# Fitting an antibody to a multi-ubiquitin domain-containing protein

This site poses a problem of mixed chemistry. Its strands and loops place nonpolar side chains among threonines and charges of both signs, so a binder must cover the greasy patches while satisfying their polar neighbors. The target is a bacterial multi-ubiquitin domain-containing protein, and the binder is an antibody Fv with heavy (HC) and light (LC) chains.

Target sequence: MNVEAKQSDHGAAVAELAGQKFFINIEGQEYLWNKPTITVQEIRQLGNLPTDMPVVCEDVEGRERTLAEDEIVTIKPGHRHGRAPKYKRG

Starting Fv: VH: QVQLVQSGAEVKKPGSSVKVSCKASGGSFSDFAIGWVRQAPGQGLEWMGVILPLDGETDYPQRFQGRVTITADESTATAYMELRSLRSDDTAVYYCARGNNPDVESVIYLYWGQGTLVTVSS VL: DIQMTQSPSSLSASVGDRVTITCRASDMIGMYLNWYQHKPGEAPKLLIYSADNLHTGVPSRFSGSGSGTDFTLTINNLQPEDFATYYCQQSYSSPTSFGGGTKVEIK

Folding the sequences together gives this model.
């Protein structure tokens, strides 16, 4: 089901979202993106993340994983991204 | 480096089953969808289904529903595709492929196994 | 289910040519369109993802364009290693689907 198409009945803002707008959460901030995919390097550039720290993703159930450096991420609602802080879990 | 190594070629009779294996190495196994795609002689690529090893979620095209079963064994990092009730038109090269997604939706297939020829003949 | 229609089904070309392959989706798929190269005896290889992104290691003579329902793969300065069959794939909704392929043959 294309959610953007259902919302097109409500105005220009909905039509713009149906025009391939995506949102990605990086360290609590929402960023606009114009493609369904984003690379780890692009996440770093967009969120101004350090190049020497891994990037992690948290899904809607709170499960965390470290993204592979060559990973192509399909943007999913509710997923969050950020740097893997040294000793944060401890 | 991600690598997918498939089991060897098989010759099967009509009515039997085949189970092709796909061993992954060089990355996380459980977090990425594994799909199966075949190509019969003179034909295009045909998607057969997909599994996410982490939770065992699968999806299959209706044409293969009931004939194909895709499974994964996290302890050996190996996915399997079993095709039952084989017919001569199931003769094809079968590929496994590892996706980019931590679920079975919207999968882009980045890494591919070498292919397994399955020949079905009387 | 979303059908993908590729054209042409085959074409003949010479080294150095510019070739264009099209792919049409039966429904809106945004930019969830990927291109693969397949040579006999080899596994398929991802070329382009998300309509226009070159996958790592793919020569820049390959490019993709389009969104919505109409997509194009372009190969500039065709090389001997580019003679292959090319497939589009929609990754918008399950079941995923491939186009019928475009065979690029030496003239």
């Amino acid at each position: 089901m294309n959610v953007e198409a259902k919302q097109s009945d409500h105005g220009a803002a909905v039509a713009e979202l149906a025009g391939q707008k995506f949102f990605i959460n990086i360290e609590g901030q929402e960023y606009l993106w114009n493609k369904p995919t984003i690379t780890v390097q692009e996440i770093r550039q967009l969120g101004n993340l350090p190049t020497d720290m891994p990037v992690v993703c948290e899904d809607v159930e709170g499960r965390e994983r470290t993204l592979a450096e060559d990973e192509i991420v399909t943007i999913k609602p509710g997923h969050r991204h950020g740097r893997a802080p040294k000793y944060k879990r401890g | 480096q991600v690598q997918l190594v498939q089991s060897g070629a098989e010759v099967k009779k009509p009515g039997s089953s085949v189970k092709v294996s796909c061993k992954a190495s060089g990355g996380s196994f459980s977090d990425f969808a594994i799909g199966w795609v075949r190509q019969a002689p003179g034909q295009g690529l045909e998607w057969m289904g997909v599994i996410l090893p982490l939770d065992g979620e699968t999806d299959y095209p209706q044409r293969f529903q009931g004939r194909v079963t895709i499974t994964a064994d996290e302890s050996t990092a190996t996915a399997y595709m079993e095709l039952r009730s084989l017919r001569s038109d199931d003769t094809a090269v079968y590929y496994c492929a590892r996706g980019n997604n931590p679920d079975v939706e919207s999968v882009i297939y980045l890494y591919w196994g070498q292919g397994t020829l399955v020949t079905v003949s009387s | 289910d979303i059908q993908m229609t590729q054209s042409p089904s085959s074409l003949s070309a010479s080294v150095g040519d510019r070739v264009t392959i099209t792919c049409r989706a039966s429904d809106m798929i945004g930019m969830y369109l990927n291109w693969y190269q397949h040579k006999p005896g080899e596994a398929p290889k991802l070329l382009i993802y998300s309509a226009d992104n070159l996958h790592t290691g793919v020569p820049s003579r390959f490019s993709g364009s389009g969104s919505g329902t109409d997509f194009t793969l372009t190969i500039n300065n065709l090389q001997p290693e580019d003679f292959a069959t090319y497939y589009c794939q929609q990754s918008y909704s399950s079941p995923t689907s491939f186009g019928g392929g475009t065979k690029v043959e030496i003239k």

Numbering runs sequentially along each chain, and residues without an HC or LC label belong to the target. All structures and binding effects here are computed rather than measured. Each variant is compared with the parent sequence, the best design up to that point.

## LC Y to F at position 92

Relative to the parent sequence, this CDR-L3 replacement is predicted to weaken the interaction. It removes only a hydroxyl group, and neither ring touches the target consistently, so the contacts do not explain the loss.

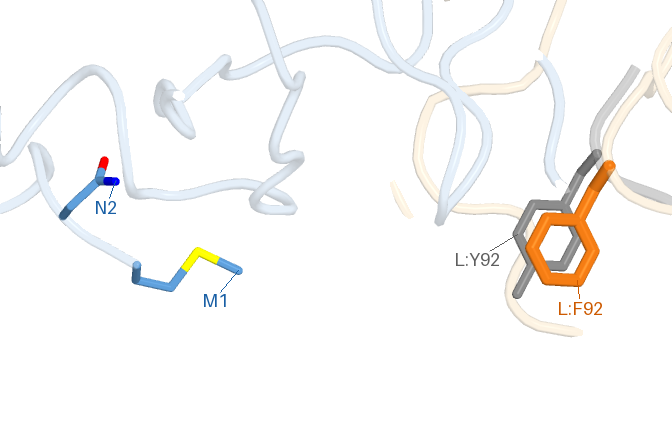
LC Y92F near target M1 and N2, with the old side chain gray, the new one orange and target residues blue. Only one of the repeated predictions is pictured each time, with dashes for its possible hydrogen bonds; the text follows the consensus of the predictions, so the two can differ.

## LC S to D at position 91

This variant's affinity is estimated to be higher than that of the parent sequence. Neither side chain at this CDR-L3 position makes a lasting target contact. Elsewhere, HC D103 gains packing against its salt-bridge partner K76, so the benefit may be indirect. The variant becomes the parent sequence.

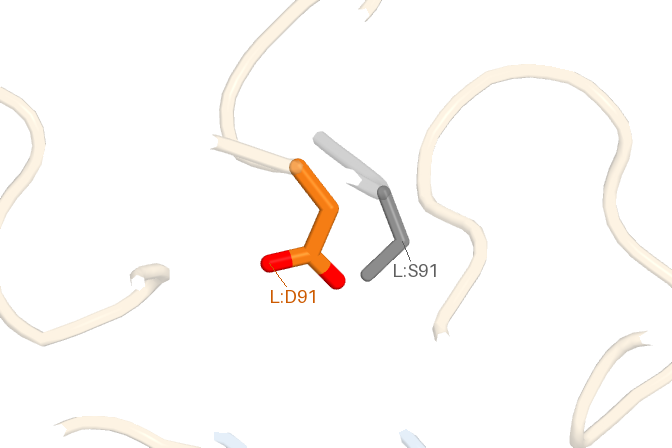
LC S91D, with no target residue close enough to draw.

## LC Y to V at position 49

According to the structural model, this framework replacement sharply decreases binding. Valine lies against T37 and I72, just as tyrosine does. Touching the same residues need not mean covering them equally, and the short, branched side chain probably fills less of the space than the ring.

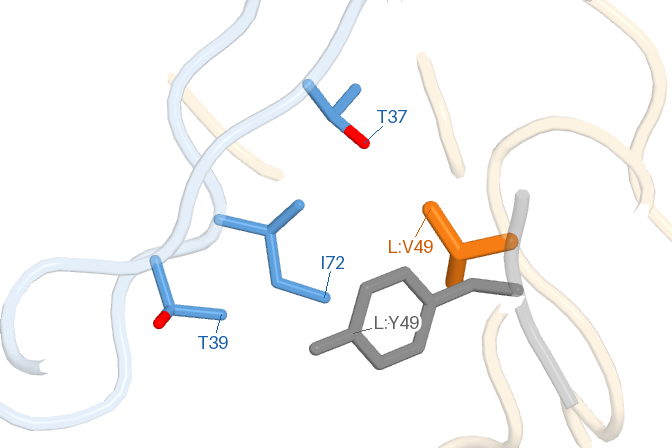
LC Y49V beside target T37, T39 and I72.

## HC N to G at position 101 and LC H to Y at position 55

Together, these replacements bring a predicted gain in affinity. In CDR-H3, HC G101 gives up asparagine's hydrogen bond to T74 and only grazes R65. In CDR-L2, LC Y55 packs against I72, which histidine merely brushes. Better nonpolar coverage could contribute, as could glycine's flexibility, but the two effects cannot be separated. Both replacements enter the parent sequence.

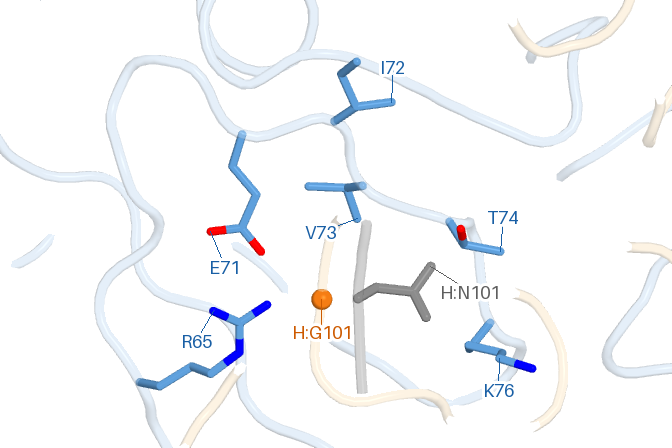
HC N101G with target R65, E71, I72, V73, T74 and K76.

## LC Y to G at position 49

This replacement makes the modelled interaction much weaker. Glycine has no side chain to lay against T37 and I72, and the complex no longer has a reliably predicted arrangement. Together with valine, this suggests that the position needs a large packing surface.

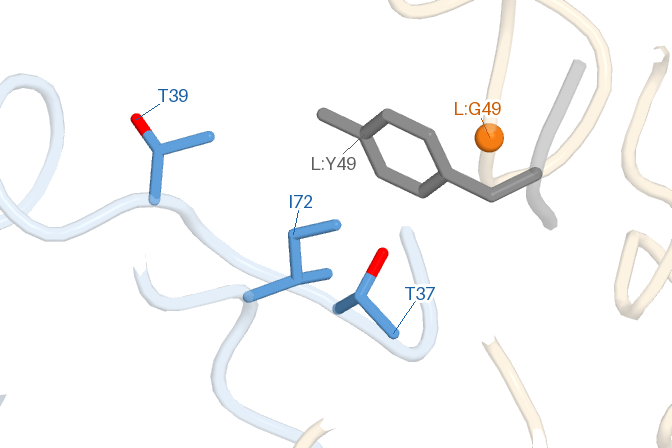
LC Y49G near target T37, T39 and I72.

## HC S to R at position 106 and LC Y to H at position 32

The estimated affinity falls far below that of the parent sequence. In the parent, HC S106 in CDR-H3 just reaches T74, while LC Y32 in CDR-L1 rests on F22 and P36. The variant cannot be placed with confidence, so its contacts are unknown. A bulky new cation or a smaller, more polar ring could be responsible.

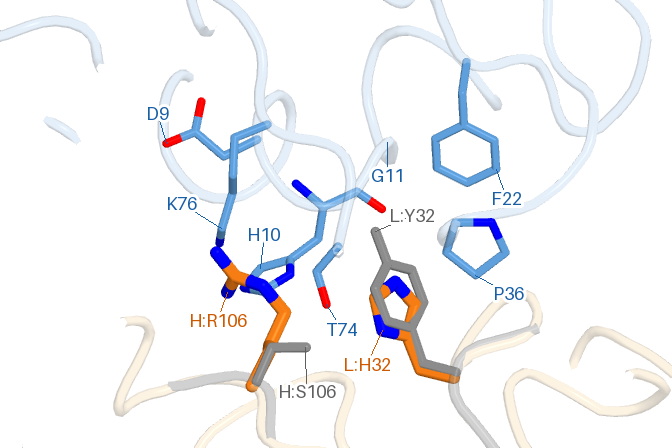
LC Y32H and HC S106R laid onto the parent's pose, with target residues including F22, P36, T74 and K76.

## LC S to D at position 94

In the model, this CDR-L3 replacement leaves binding essentially unaffected. Neither serine nor aspartate engages the target steadily, which fits a position that tolerates added charge. The parent sequence keeps serine.

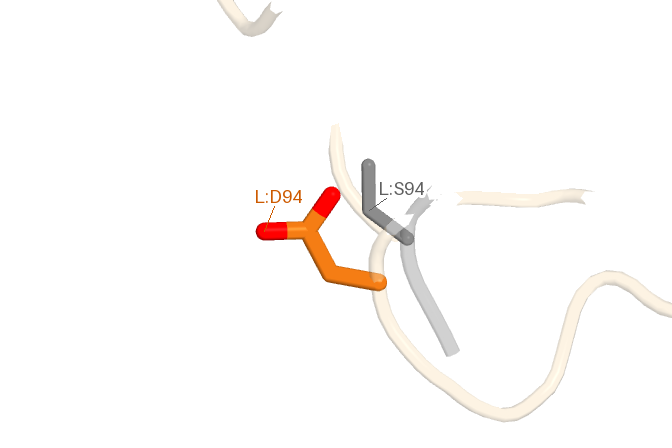
LC S94D, with no target residue within drawing range.

## HC F to A at position 32 and HC P to Y at position 102

This pair gives a large predicted loss in affinity. In CDR-H1, alanine loses the packing of HC F32 against E71. In CDR-H3, HC Y102 leans on R65, which proline only skims, and the binding pose shifts. Removing the phenyl ring may cost support, or replacing proline may reshape the loop.

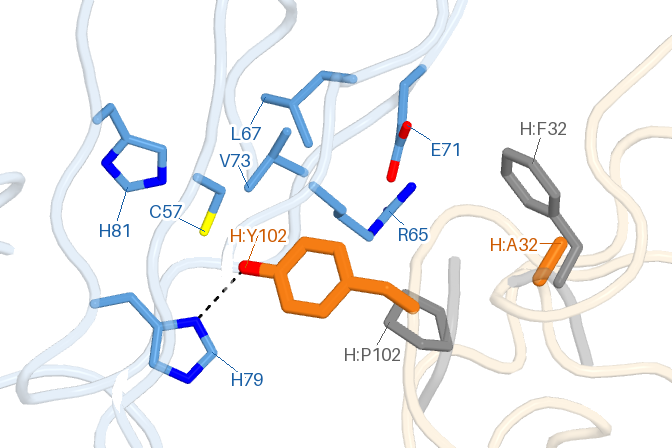
HC P102Y and HC F32A with target residues including R65, L67, E71 and V73.

## LC N to S at position 53

Relative to the parent sequence, this CDR-L2 replacement strengthens the predicted interaction. Asparagine both hydrogen-bonds to K35 and packs against it, whereas serine keeps only the hydrogen bond. A compact hydroxyl may satisfy the lysine with less crowding. LC S53 joins the parent sequence.

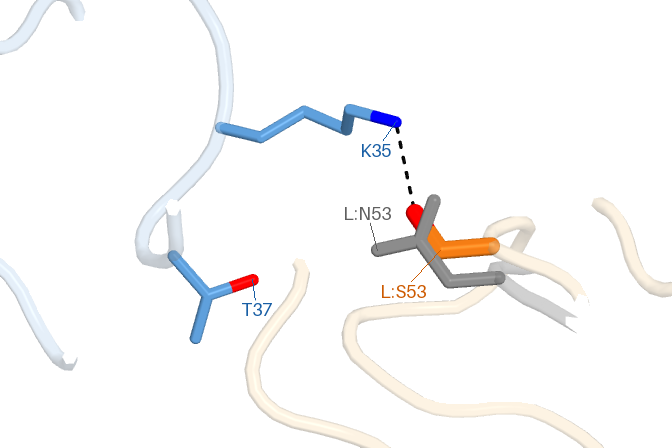
LC N53S beside target K35 and T37.

## LC M to F at position 31

This CDR-L1 variant is estimated to have lower affinity than the parent sequence. Methionine lies along K35 and P36, while phenylalanine contacts only P36. A broad, rigid ring may be harder to accommodate against this target loop than a flexible chain.

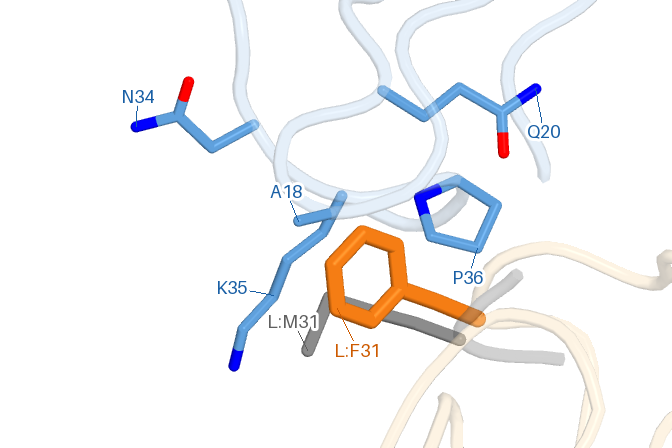
LC M31F near target Q20, N34, K35 and P36.

## HC Y to E at position 111

The structural model indicates decreased binding. This CDR-H3 tyrosine hydrogen-bonds to D70, whereas glutamate puts a negative charge beside that carboxylate, probably causing repulsion. Salt bridges form from HC R98 to D70 and HC D55 to R63, but HC D31, F32 and P102 lose their packing on R65 or E71.

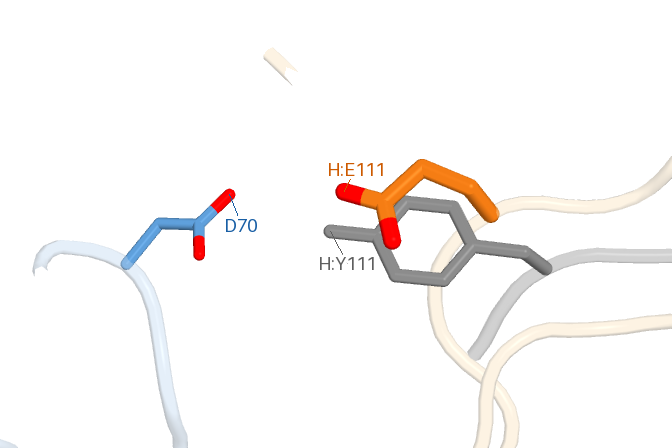
HC Y111E beside target D70.

## HC F to M at position 32 and HC L to E at position 110

The computed result is a loss in affinity. HC M32 only brushes R65 and E71, where phenylalanine packs firmly on E71, and HC D31 loses its packing on R65. In CDR-H3, HC E110 contacts I72 more than leucine does but brings another acid near D70. Repulsion would echo the previous variant, although either replacement may contribute.

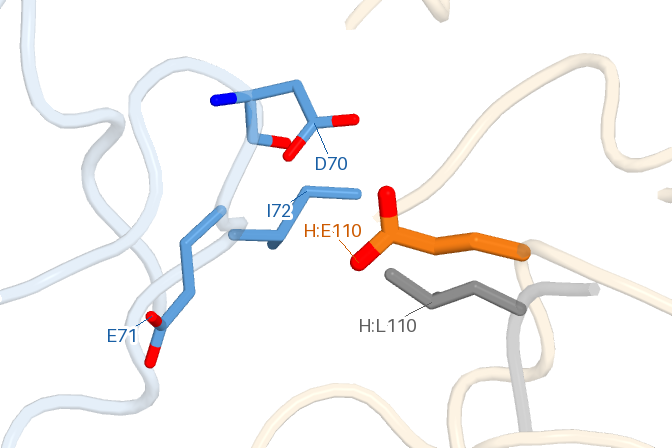
HC L110E with target D70, E71 and I72.

## LC S to R at position 50

This CDR-L2 replacement is predicted to make the interaction far weaker. Serine sits against P36 and hydrogen-bonds to T37. Arginine touches both but lacks that bond, and the pose changes, suggesting too little room. New contacts with A68, D70 and I72 appear, while HC N100 loses T74, HC D31 loses R65 and LC Y32 loses F22.

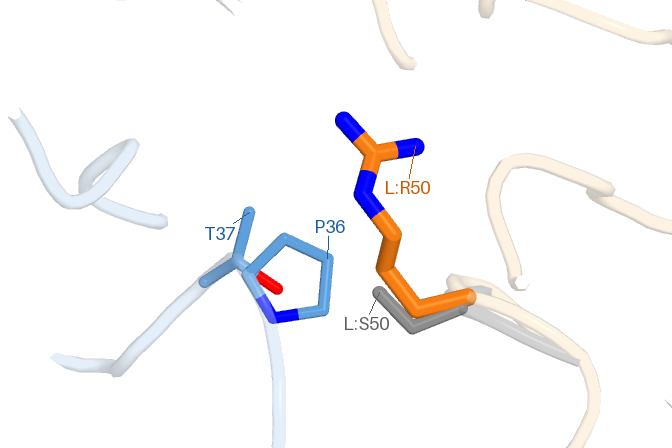
LC S50R with target P36 and T37, the parent laid onto the new pose.

## HC N to Y at position 100

Estimated affinity is much lower than that of the parent sequence. This CDR-H3 asparagine packs on I72 and hydrogen-bonds to both its backbone and T74. Tyrosine instead lies against A68, D70 and E71, bonding to D70, and the Fv shifts, losing packing on R65 and E71. The amide's two hydrogen bonds probably hold the loop in register with the target strand.

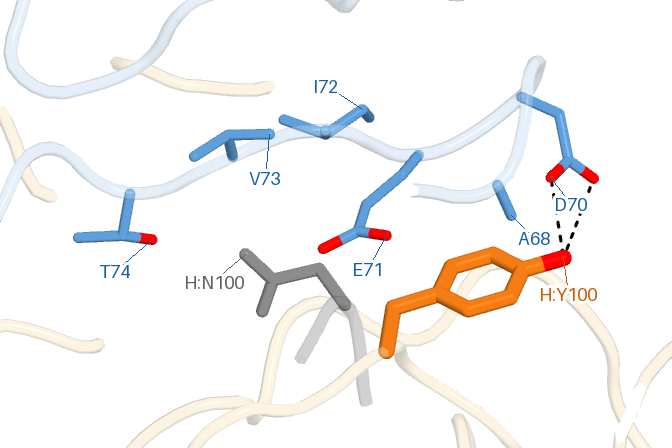
HC N100Y along target A68, D70, E71, I72, V73 and T74.

## LC M to S at position 31

According to the model, binding is about the same. Like phenylalanine, serine retains P36 and loses K35. That lost contact alone is therefore unlikely to explain phenylalanine's penalty, and ring bulk is the more plausible cause. Methionine stays in the parent sequence.

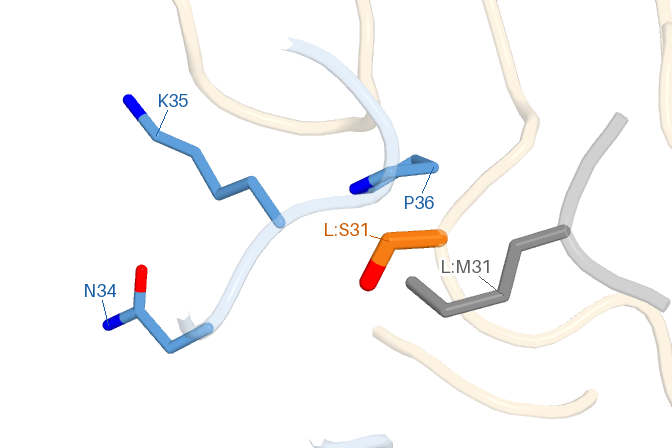
LC M31S near target N34, K35 and P36.

## LC S to H at position 50

This variant shows a steep drop in predicted affinity. Histidine packs on P36 and T37 without serine's hydrogen bond, and the Fv moves, gaining and losing the same contacts as with arginine. Two different large side chains producing the same rearrangement suggests that this spot needs a small polar residue.

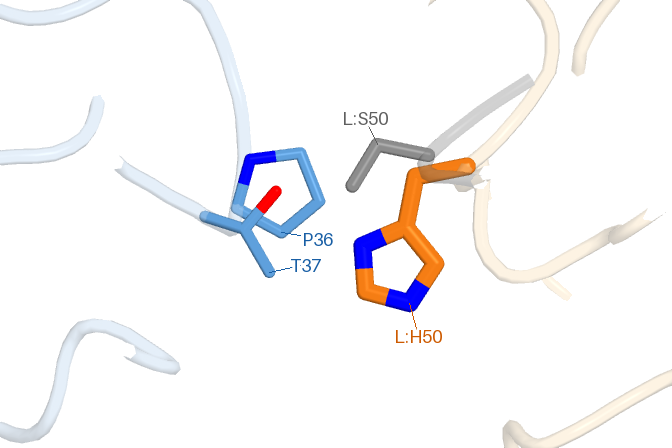
LC S50H beside target P36 and T37.

## The resulting Fv

The best design carries HC N101G with LC N53S, H55Y and S91D. It is predicted to bind far better than the starting Fv, with a confidently modelled interface.

Final Fv: VH: QVQLVQSGAEVKKPGSSVKVSCKASGGSFSDFAIGWVRQAPGQGLEWMGVILPLDGETDYPQRFQGRVTITADESTATAYMELRSLRSDDTAVYYCARGNGPDVESVIYLYWGQGTLVTVSS VL: DIQMTQSPSSLSASVGDRVTITCRASDMIGMYLNWYQHKPGEAPKLLIYSADSLYTGVPSRFSGSGSGTDFTLTINNLQPEDFATYYCQQDYSSPTSFGGGTKVEIK

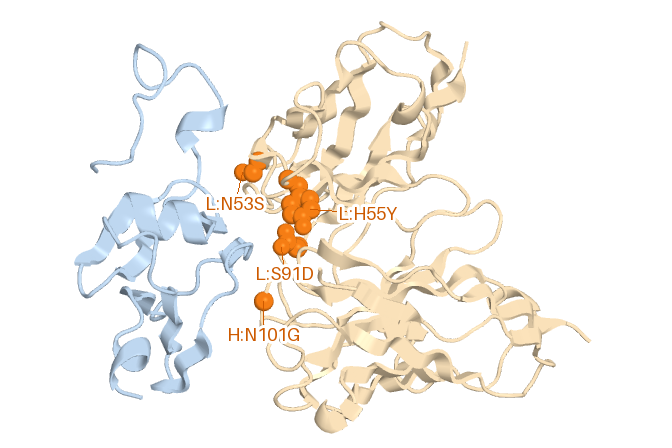
The final complex, with the target pale blue, the Fv pale orange and side chains that differ from the start as orange spheres.

## What this target asks of a binder

The predictions favor broad coverage of T37 and I72, with tyrosine at LC 49. LC Y55 adds packing on I72, although its benefit is seen only alongside HC G101. LC Y32 covers F22 and P36, and HC F32 rests on E71. Both rings seem worth keeping, though each is replaced only as part of a pair.

At the polar contacts, the models prefer compact side chains: asparagine at HC 100 for the I72 backbone and T74, serine at LC 50 for T37, and serine at LC 53 for K35. LC D52 and HC D103 pair with K35 and K76 but are never varied. D70 suits a neutral hydrogen-bond donor such as HC Y111, and aspartate at LC 91 appears to help without touching the target.

The predictions argue against bulk at LC 50 and HC 100, a phenyl ring at LC 31, a small residue at LC 49, removal of the LC Y92 hydroxyl, and negative charge beside D70.